# Nanobody mutants against a bacterial DUF4878 domain-containing protein

Target, a bacterial DUF4878 domain-containing protein: MAIFMNKKTLFLILAFTFLVSSCGGRLPSTTRSQHLIQHYFKKYAKKYPETIYGQNKLKKVEIENREEIRKHFVSVEAYIVLEDGNLRKIYATLEKKSLGWKFFSWEDATGL

Starting nanobody, numbered sequentially along the chain: EVQLVESGGGLVQAGGSLRLSCVASGINIRDNVMAWYRQPPGNERDWVATIYRHLKFYADSVKGRFTVSRDNAKNTLYLQMNSLEPEDTATYYCWDQNNNIWGQGTLVTVSS

The predicted pose of the binder on its target:
Amino acid sequence: MAIFMNKKTLFLILAFTFLVSSCGGRLPSTTRSQHLIQHYFKKYAKKYPETIYGQNKLKKVEIENREEIRKHFVSVEAYIVLEDGNLRKIYATLEKKSLGWKFFSWEDATGL
Amino acid sequence: EVQLVESGGGLVQAGGSLRLSCVASGINIRDNVMAWYRQPPGNERDWVATIYRHLKFYADSVKGRFTVSRDNAKNTLYLQMNSLEPEDTATYYCWDQNNNIWGQGTLVTVSS
Repeated sequence: MAIFMNKKTLFLILAFTFLVSSCGGRLPSTTRSQHLIQHYFKKYAKKYPETIYGQNKLKKVEIENREEIRKHFVSVEAYIVLEDGNLRKIYATLEKKSLGWKFFSWEDATGL
Repeated sequence: EVQLVESGGGLVQAGGSLRLSCVASGINIRDNVMAWYRQPPGNERDWVATIYRHLKFYADSVKGRFTVSRDNAKNTLYLQMNSLEPEDTATYYCWDQNNNIWGQGTLVTVSS
């Protein structure tokens, strides 16, 4: 069965989807979480050039899970792939502040 | 003792395909970060692909042509190599990141 919709109806459906996602989001989006982690580790690599992050360019951040651990704090299970093929598992803690989500802390969980 | 044994290498014409295997013993690879590397003649060892559970990552040079996979029941890691080029000529090694153990390698030669 094909549903025919005019331009205004399609726009309202798209707008509603966006609003529902915004209202239901007690978690940072996958894209926002990737950005915060990527931004942090780019700075970390410059500050600590002797580490594997400073020696190898970050290739990708893959978000596996996001879980609220207490009010305004979310633990993000993520995987960092470096250009040399090393894969690092991390738990990044993000904090919701008045202007949005911020990177709070992290720990390496590779091999756990 | 952990042991990794590669097989499936050989001589193949450009455009052809090969499937490499890496049989692991002494560990269960299901929960390990496993990877393929290759060393072209006279060159350094280069990363090819990494697999961890459902996550797969590829070097740009092989993306779309190579597929990493595993069979947990056989405790075996695979590399399916399609559309082979002479530049893919190398000794291919599997690597267990968790234990930092390498296989002995299997030679792949791609002729024009």

All structures and outcomes below come from a prediction model, and real binding may differ.

## 1. Q97F

The nanobody's Q97, in CDR3, hydrogen-bonds to the backbone of target L87. Swapping it for phenylalanine makes predicted binding much weaker. The model cannot place this mutant reliably, probably because a bulky ring without polar groups cannot replace that bond.

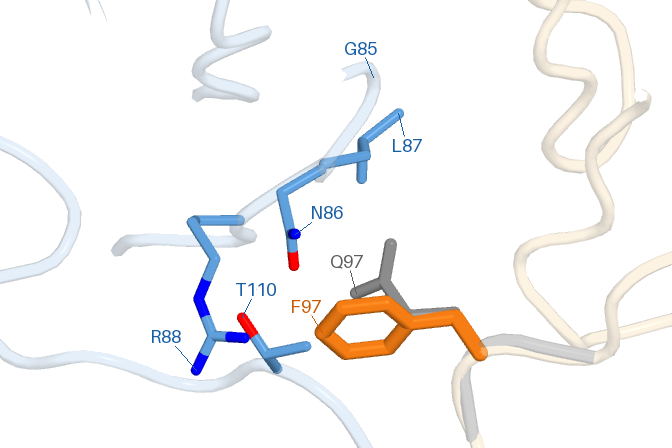
Q97F is overlaid on the earlier pose near target L87, with the old side chain gray, the new one orange and target residues blue. Dashes in these pictures mark polar contacts in a single prediction; the description keeps to bonds found in a majority of the models.

## 2. Q97N

This swap keeps the amide that bonds to the target's L87 backbone but shortens the side chain by one carbon. Predicted binding is weaker. N97 hydrogen-bonds to target N86 instead, suggesting that reach matters as well as polarity.

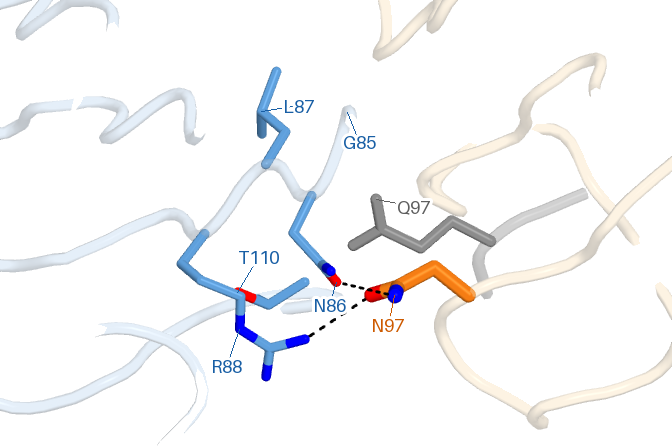
Q97N is shown beside target N86, L87 and R88.

## 3. T50R

In CDR2, the nanobody's T50 hydrogen-bonds to the backbone of target G85 and rests against L87. With arginine here, predicted binding is far weaker. No dependable pose emerges, and a long, charged side chain is probably too large for a spot so near the target backbone.

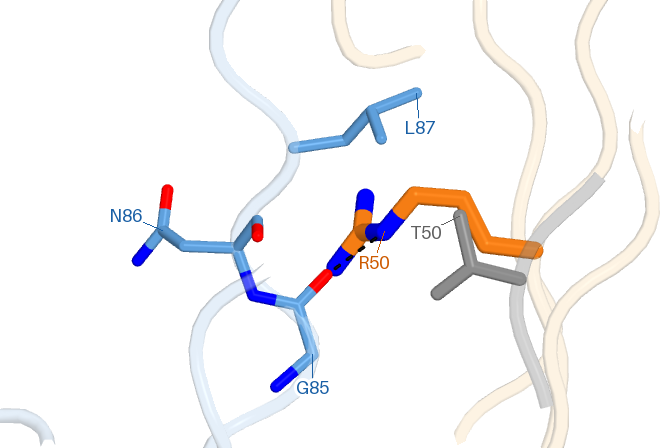
T50R is shown with target G85, N86 and L87.

## 4. Y52F

The nanobody's Y52, also in CDR2, lies against target Y79. Removing its hydroxyl gives weaker predicted binding. F52 contacts target L87 instead, while nanobody W47 loses target K59 and D84. Target K60 trades its contact with nanobody F57 for a salt bridge to D60, and sits near the like-charged nanobody K63. The polar tip may help keep the interface aligned.

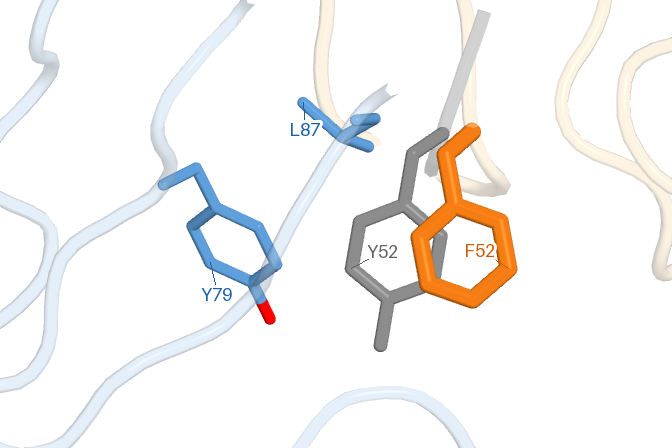
Y52F is shown with target Y79 and L87.

## 5. Y52R

Arginine replaces the same tyrosine next to target Y79. Predicted binding is about unchanged, so the swap is not kept. R52 packs against target Y79 and L87 and hydrogen-bonds to Y79, but brings its positive charge near K89. A long side chain with a polar end seems acceptable, with repulsion perhaps offsetting the added contacts.

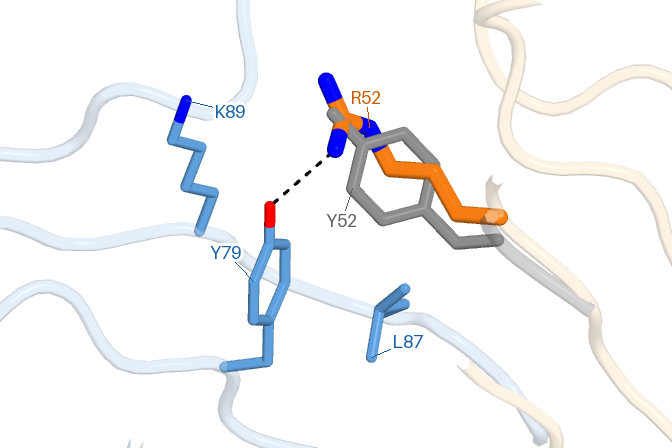
Y52R is shown with target Y79, L87 and K89.

## 6. N28I/N98T

The nanobody's N28, in CDR1, has no lasting contact with the target, and N98, in CDR3, only grazes target G111. The pair leaves predicted binding essentially level and is not carried forward. Neither new residue engages the target steadily, although nanobody Y52 picks up target L87. Both positions appear peripheral.

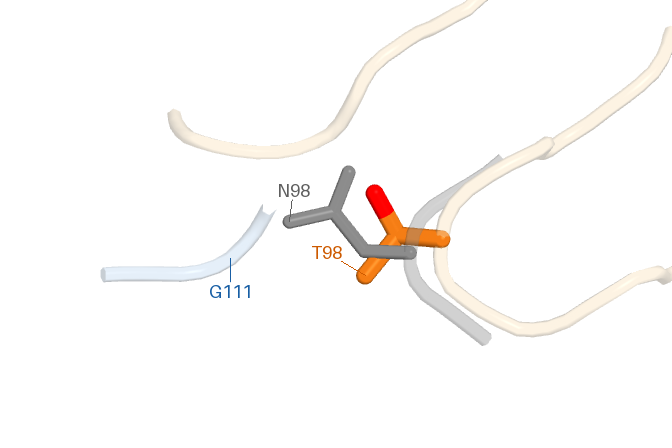
N98T is shown near target G111.

## 7. Y52T/Q97T

Threonines replace both the ring against target Y79 and the amide bonded to the target's L87 backbone. The mutant has weaker predicted binding. Its pose shifts: T52 touches target Y79 and hydrogen-bonds to E64, while T97 merely brushes G111 and L112. Nanobody R53 gains salt bridges to target E64 and E77, but nanobody V33, Y37 and W47 lose their contacts with target L87, D84 and K59, respectively. The new bonds apparently do not compensate, and the two swaps' effects cannot be separated.

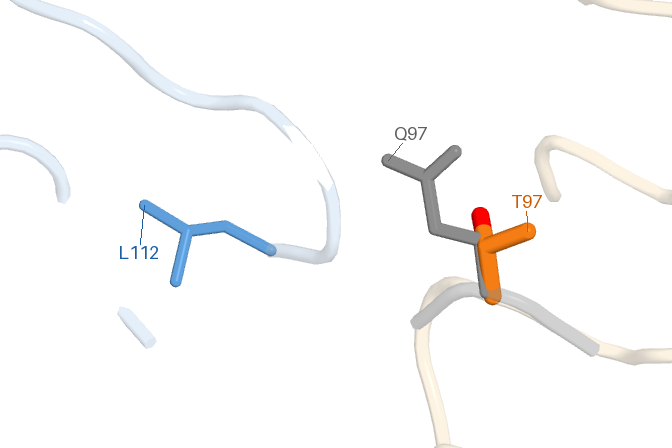
Q97T is shown near target L112, with the earlier nanobody overlaid on the new pose.

## 8. L55M

The nanobody's L55, in CDR2, packs against target Y79. Methionine in its place weakens predicted binding. M55 still meets Y79, and nanobody Y52, F57 and D60 gain contacts. However, nanobody T50 loses its bond to target G85, and W47 loses target K59 and D84. The more flexible side chain may let the nanobody settle away from these anchors.

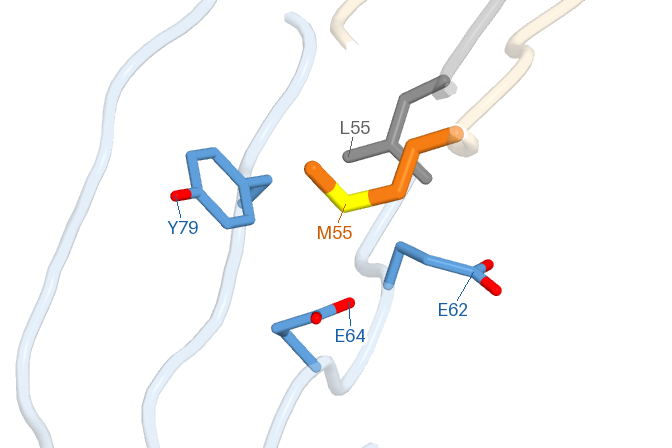
L55M is shown with target E62, E64 and Y79.

## 9. Q97S

Serine offers a small hydroxyl in place of the amide that reaches the target's L87 backbone. Predicted binding is much weaker. The model finds no convincing pose, consistent with serine being too short to make glutamine's bond.

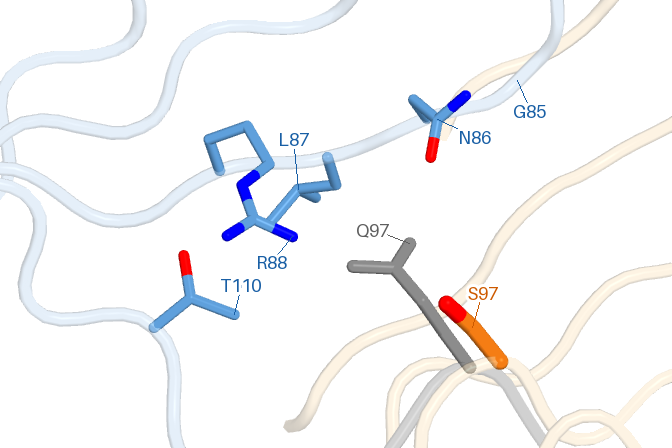
Q97S is shown beside target N86, L87 and R88.

## 10. L55Y/Y58F

These CDR2 swaps replace the leucine against target Y79 and a tyrosine that only skims target K59. Predicted binding is stronger, and this mutant becomes the best design so far. Y55 packs against target E62 and Y79 and hydrogen-bonds to E64, which nanobody H54 releases. F58 remains marginal. The broader ring at 55 is a plausible cause, but neither swap is tested alone.

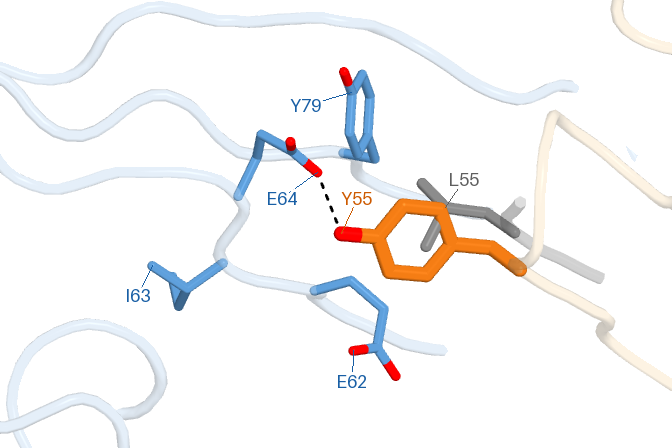
L55Y is shown with target E62, E64 and Y79.

## 11. T50H/Y55F

In the best design so far, T50 bonds to the target's G85 backbone, and Y55 contacts target E62, E64 and Y79. Changing both makes predicted binding far weaker. No reliable pose remains. Histidine may crowd position 50, as arginine seemed to, though the loss of the Y55 hydroxyl could also contribute.

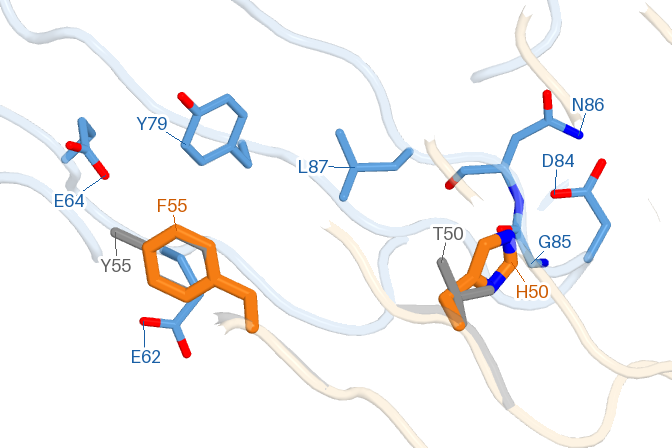
T50H/Y55F is overlaid on the earlier pose, with target E62, E64, Y79, G85 and L87.

## 12. R53N

The nanobody's R53, in CDR2, makes only glancing contact with target Y79. With asparagine, predicted binding is much weaker. N53 has no steady target partner, and the contacts do not explain so large an effect.

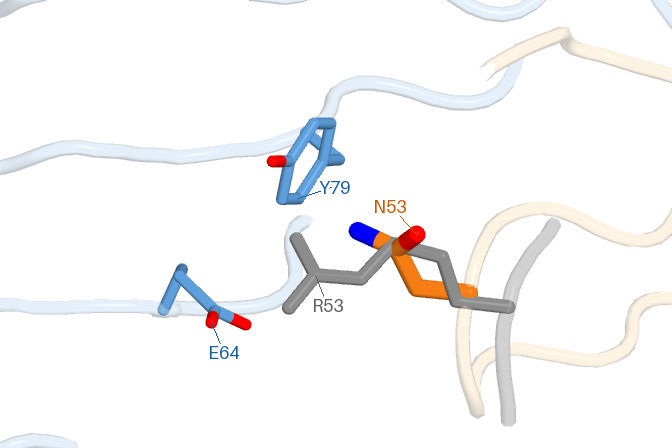
R53N is shown near target E64 and Y79.

## 13. T50K/R53W

Lysine replaces the threonine bonded to the target's G85 backbone, and tryptophan replaces the arginine that brushes target Y79. Much weaker predicted binding follows. The model cannot settle on a pose. Either swap could be responsible, since other changes at each position are unfavorable on their own.

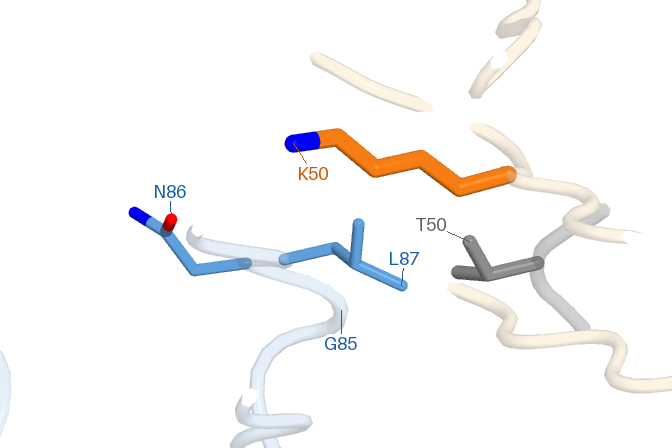
T50K is shown with target G85, N86 and L87.

## 14. F57S

The nanobody's F57, in CDR2, spreads across target K60, E62, V81 and L87. Serine here leaves predicted binding far weaker. S57 only just reaches target V81, probably leaving bare a patch formed by V81, L87 and the carbon stems of the charged side chains.

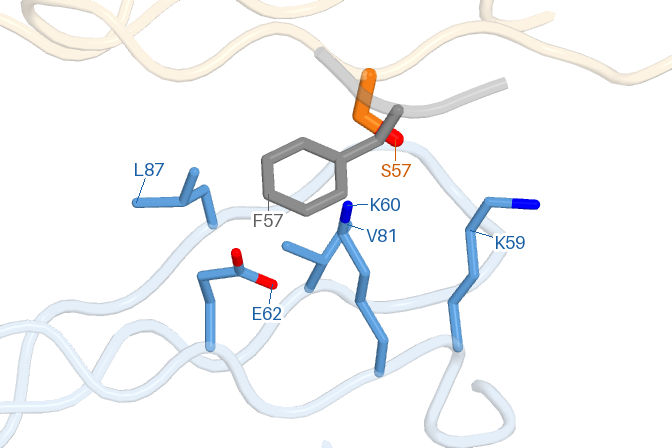
F57S is shown with target K60, E62, V81 and L87.

## 15. Y52M/F58Y

Y52 now rests on both target Y79 and L87, while F58 skims target K59. Methionine at 52, with tyrosine restored at 58, makes predicted binding much weaker. M52 keeps only Y79, Y58 has no stable contact, and nanobody K63 approaches the like-charged target K60. Losing the ring and polar tip at 52 may matter, but the reversion at 58 could share the cost.

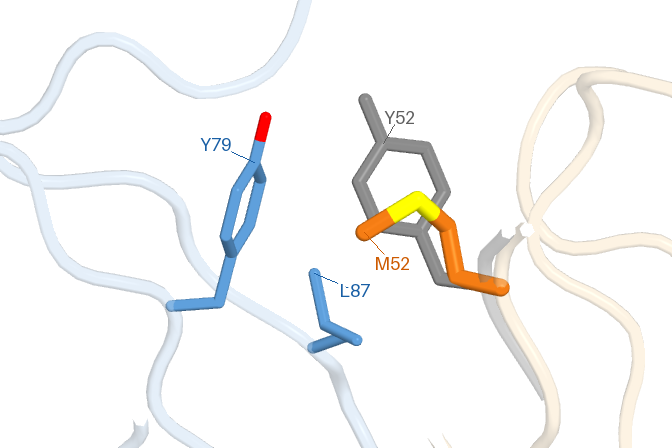
Y52M is shown with target Y79 and L87.

## 16. Y55I

Isoleucine replaces the tyrosine that packs against target E62 and Y79 and bonds to E64. Predicted binding is weaker than for the best design so far. I55 touches only Y79. Nanobody H54 regains its bond to target E64, and W47 loses target V81. An aliphatic side chain seems to cover this surface less well than a ring.

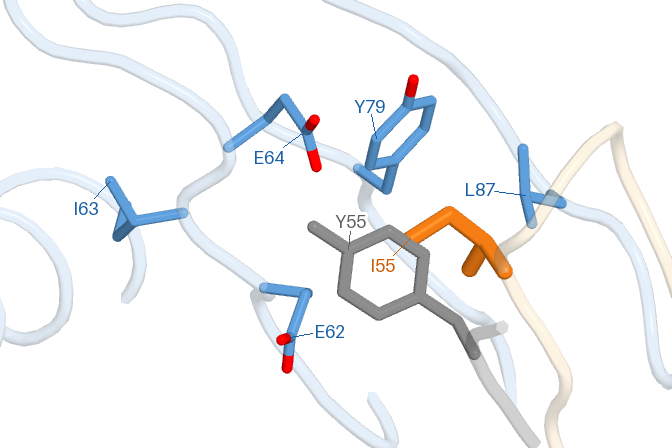
Y55I is shown with target E62, E64 and Y79.

## 17. F57I

This swap puts a branched hydrophobic side chain where phenylalanine covers target K60, E62, V81 and L87. The result is stronger predicted binding, and F57I joins L55Y/Y58F in the best design so far. I57 packs against target K59, K60 and V81. Nanobody Y55 gains target L87 but loses its bond to E64, W95 gains target N86, and W47 loses target V81. Isoleucine probably keeps the hydrophobic cover that serine lacks while giving the neighboring ring more room.

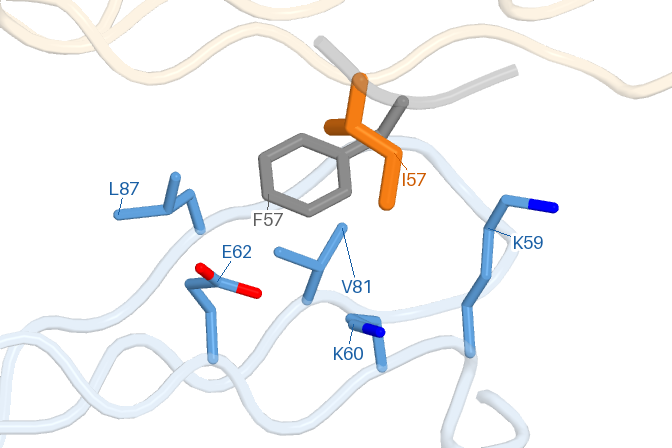
F57I is shown with target K59, K60, E62, V81 and L87.

## 18. Y55M

With I57 in place, the nanobody's Y55 lies across target E62, Y79 and L87. Predicted binding becomes far weaker with methionine. M55 retains E62 and Y79 but misses L87, and nanobody H54 again bonds to target E64. A flexible chain appears to be a poor substitute for a flat ring here.

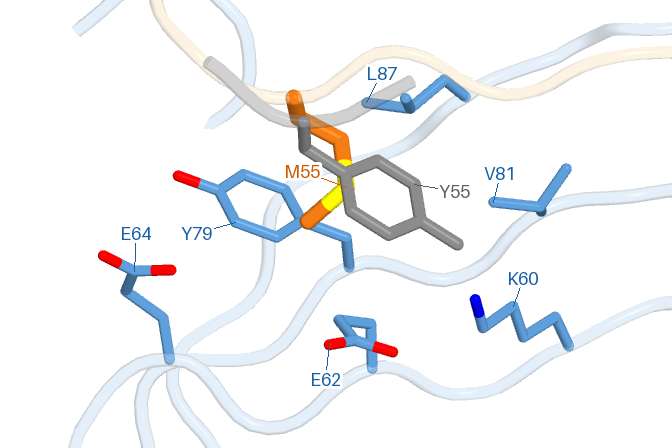
Y55M is shown with target E62, Y79, V81 and L87.

## 19. Y55F/F58M

One swap removes the hydroxyl from the ring on target E62, Y79 and L87, and the other replaces the phenylalanine that grazes target K59. Predicted binding stays about the same, and the pair is not kept. F55 holds those contacts and adds target K60 and V81, while M58 remains marginal. This suggests that the ring matters more than its hydroxyl, unless the two swaps offset each other.

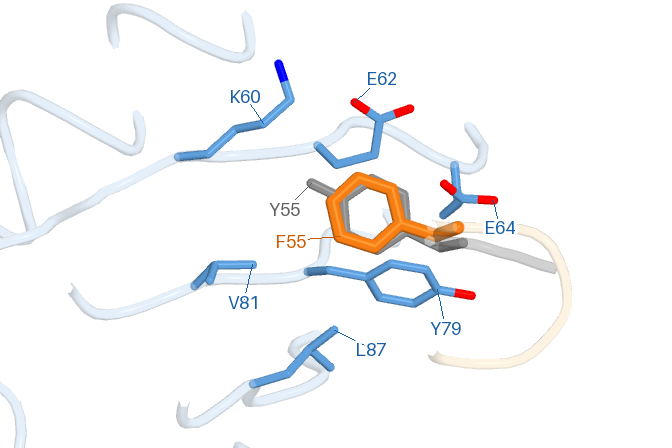
Y55F is shown with target K60, E62, Y79, V81 and L87.

## What the predictions favor

The best design overall is L55Y/F57I/Y58F, with a confidently modelled interface and much stronger predicted binding than the starting nanobody.

Final sequence: EVQLVESGGGLVQAGGSLRLSCVASGINIRDNVMAWYRQPPGNERDWVATIYRHYKIFADSVKGRFTVSRDNAKNTLYLQMNSLEPEDTATYYCWDQNNNIWGQGTLVTVSS

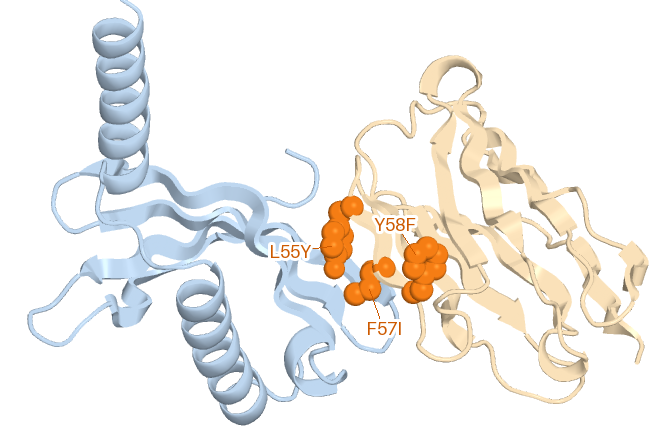
The final complex has the target in pale blue, the nanobody in pale orange and the changed side chains as orange spheres.

The predictions favor a binder that covers the target's Y79, V81 and L87 with CDR2 side chains. Nanobody position 55 does best with an aromatic ring, either tyrosine or probably phenylalanine. Position 57 needs hydrophobic bulk, with isoleucine preferred to phenylalanine when Y55 is present. Position 52 suits a long side chain with a polar tip, tyrosine or arginine. R53 is worth keeping, although its role is unexplained and it ends up near the like-charged target K89.

Hydrogen bonds to the target backbone appear to fix the pose. The small T50 bonds to target G85, and Q97 has the length and amide to reach target L87. In the final model, nanobody Y37 also bonds to the target's D84 backbone, W47 packs against target K59, D84 and G85, and D60 forms a salt bridge with target K59. Nanobody V33 and W95 touch target L87 and N86, respectively. None of these five nanobody residues is varied, so their importance rests on contacts alone.

The predictions argue against large side chains at nanobody position 50, shorter or nonpolar ones at 97, aliphatic ones at 55 and a small polar one at 57. They also discourage gaining new contacts at the expense of those with target D84, G85 and L87.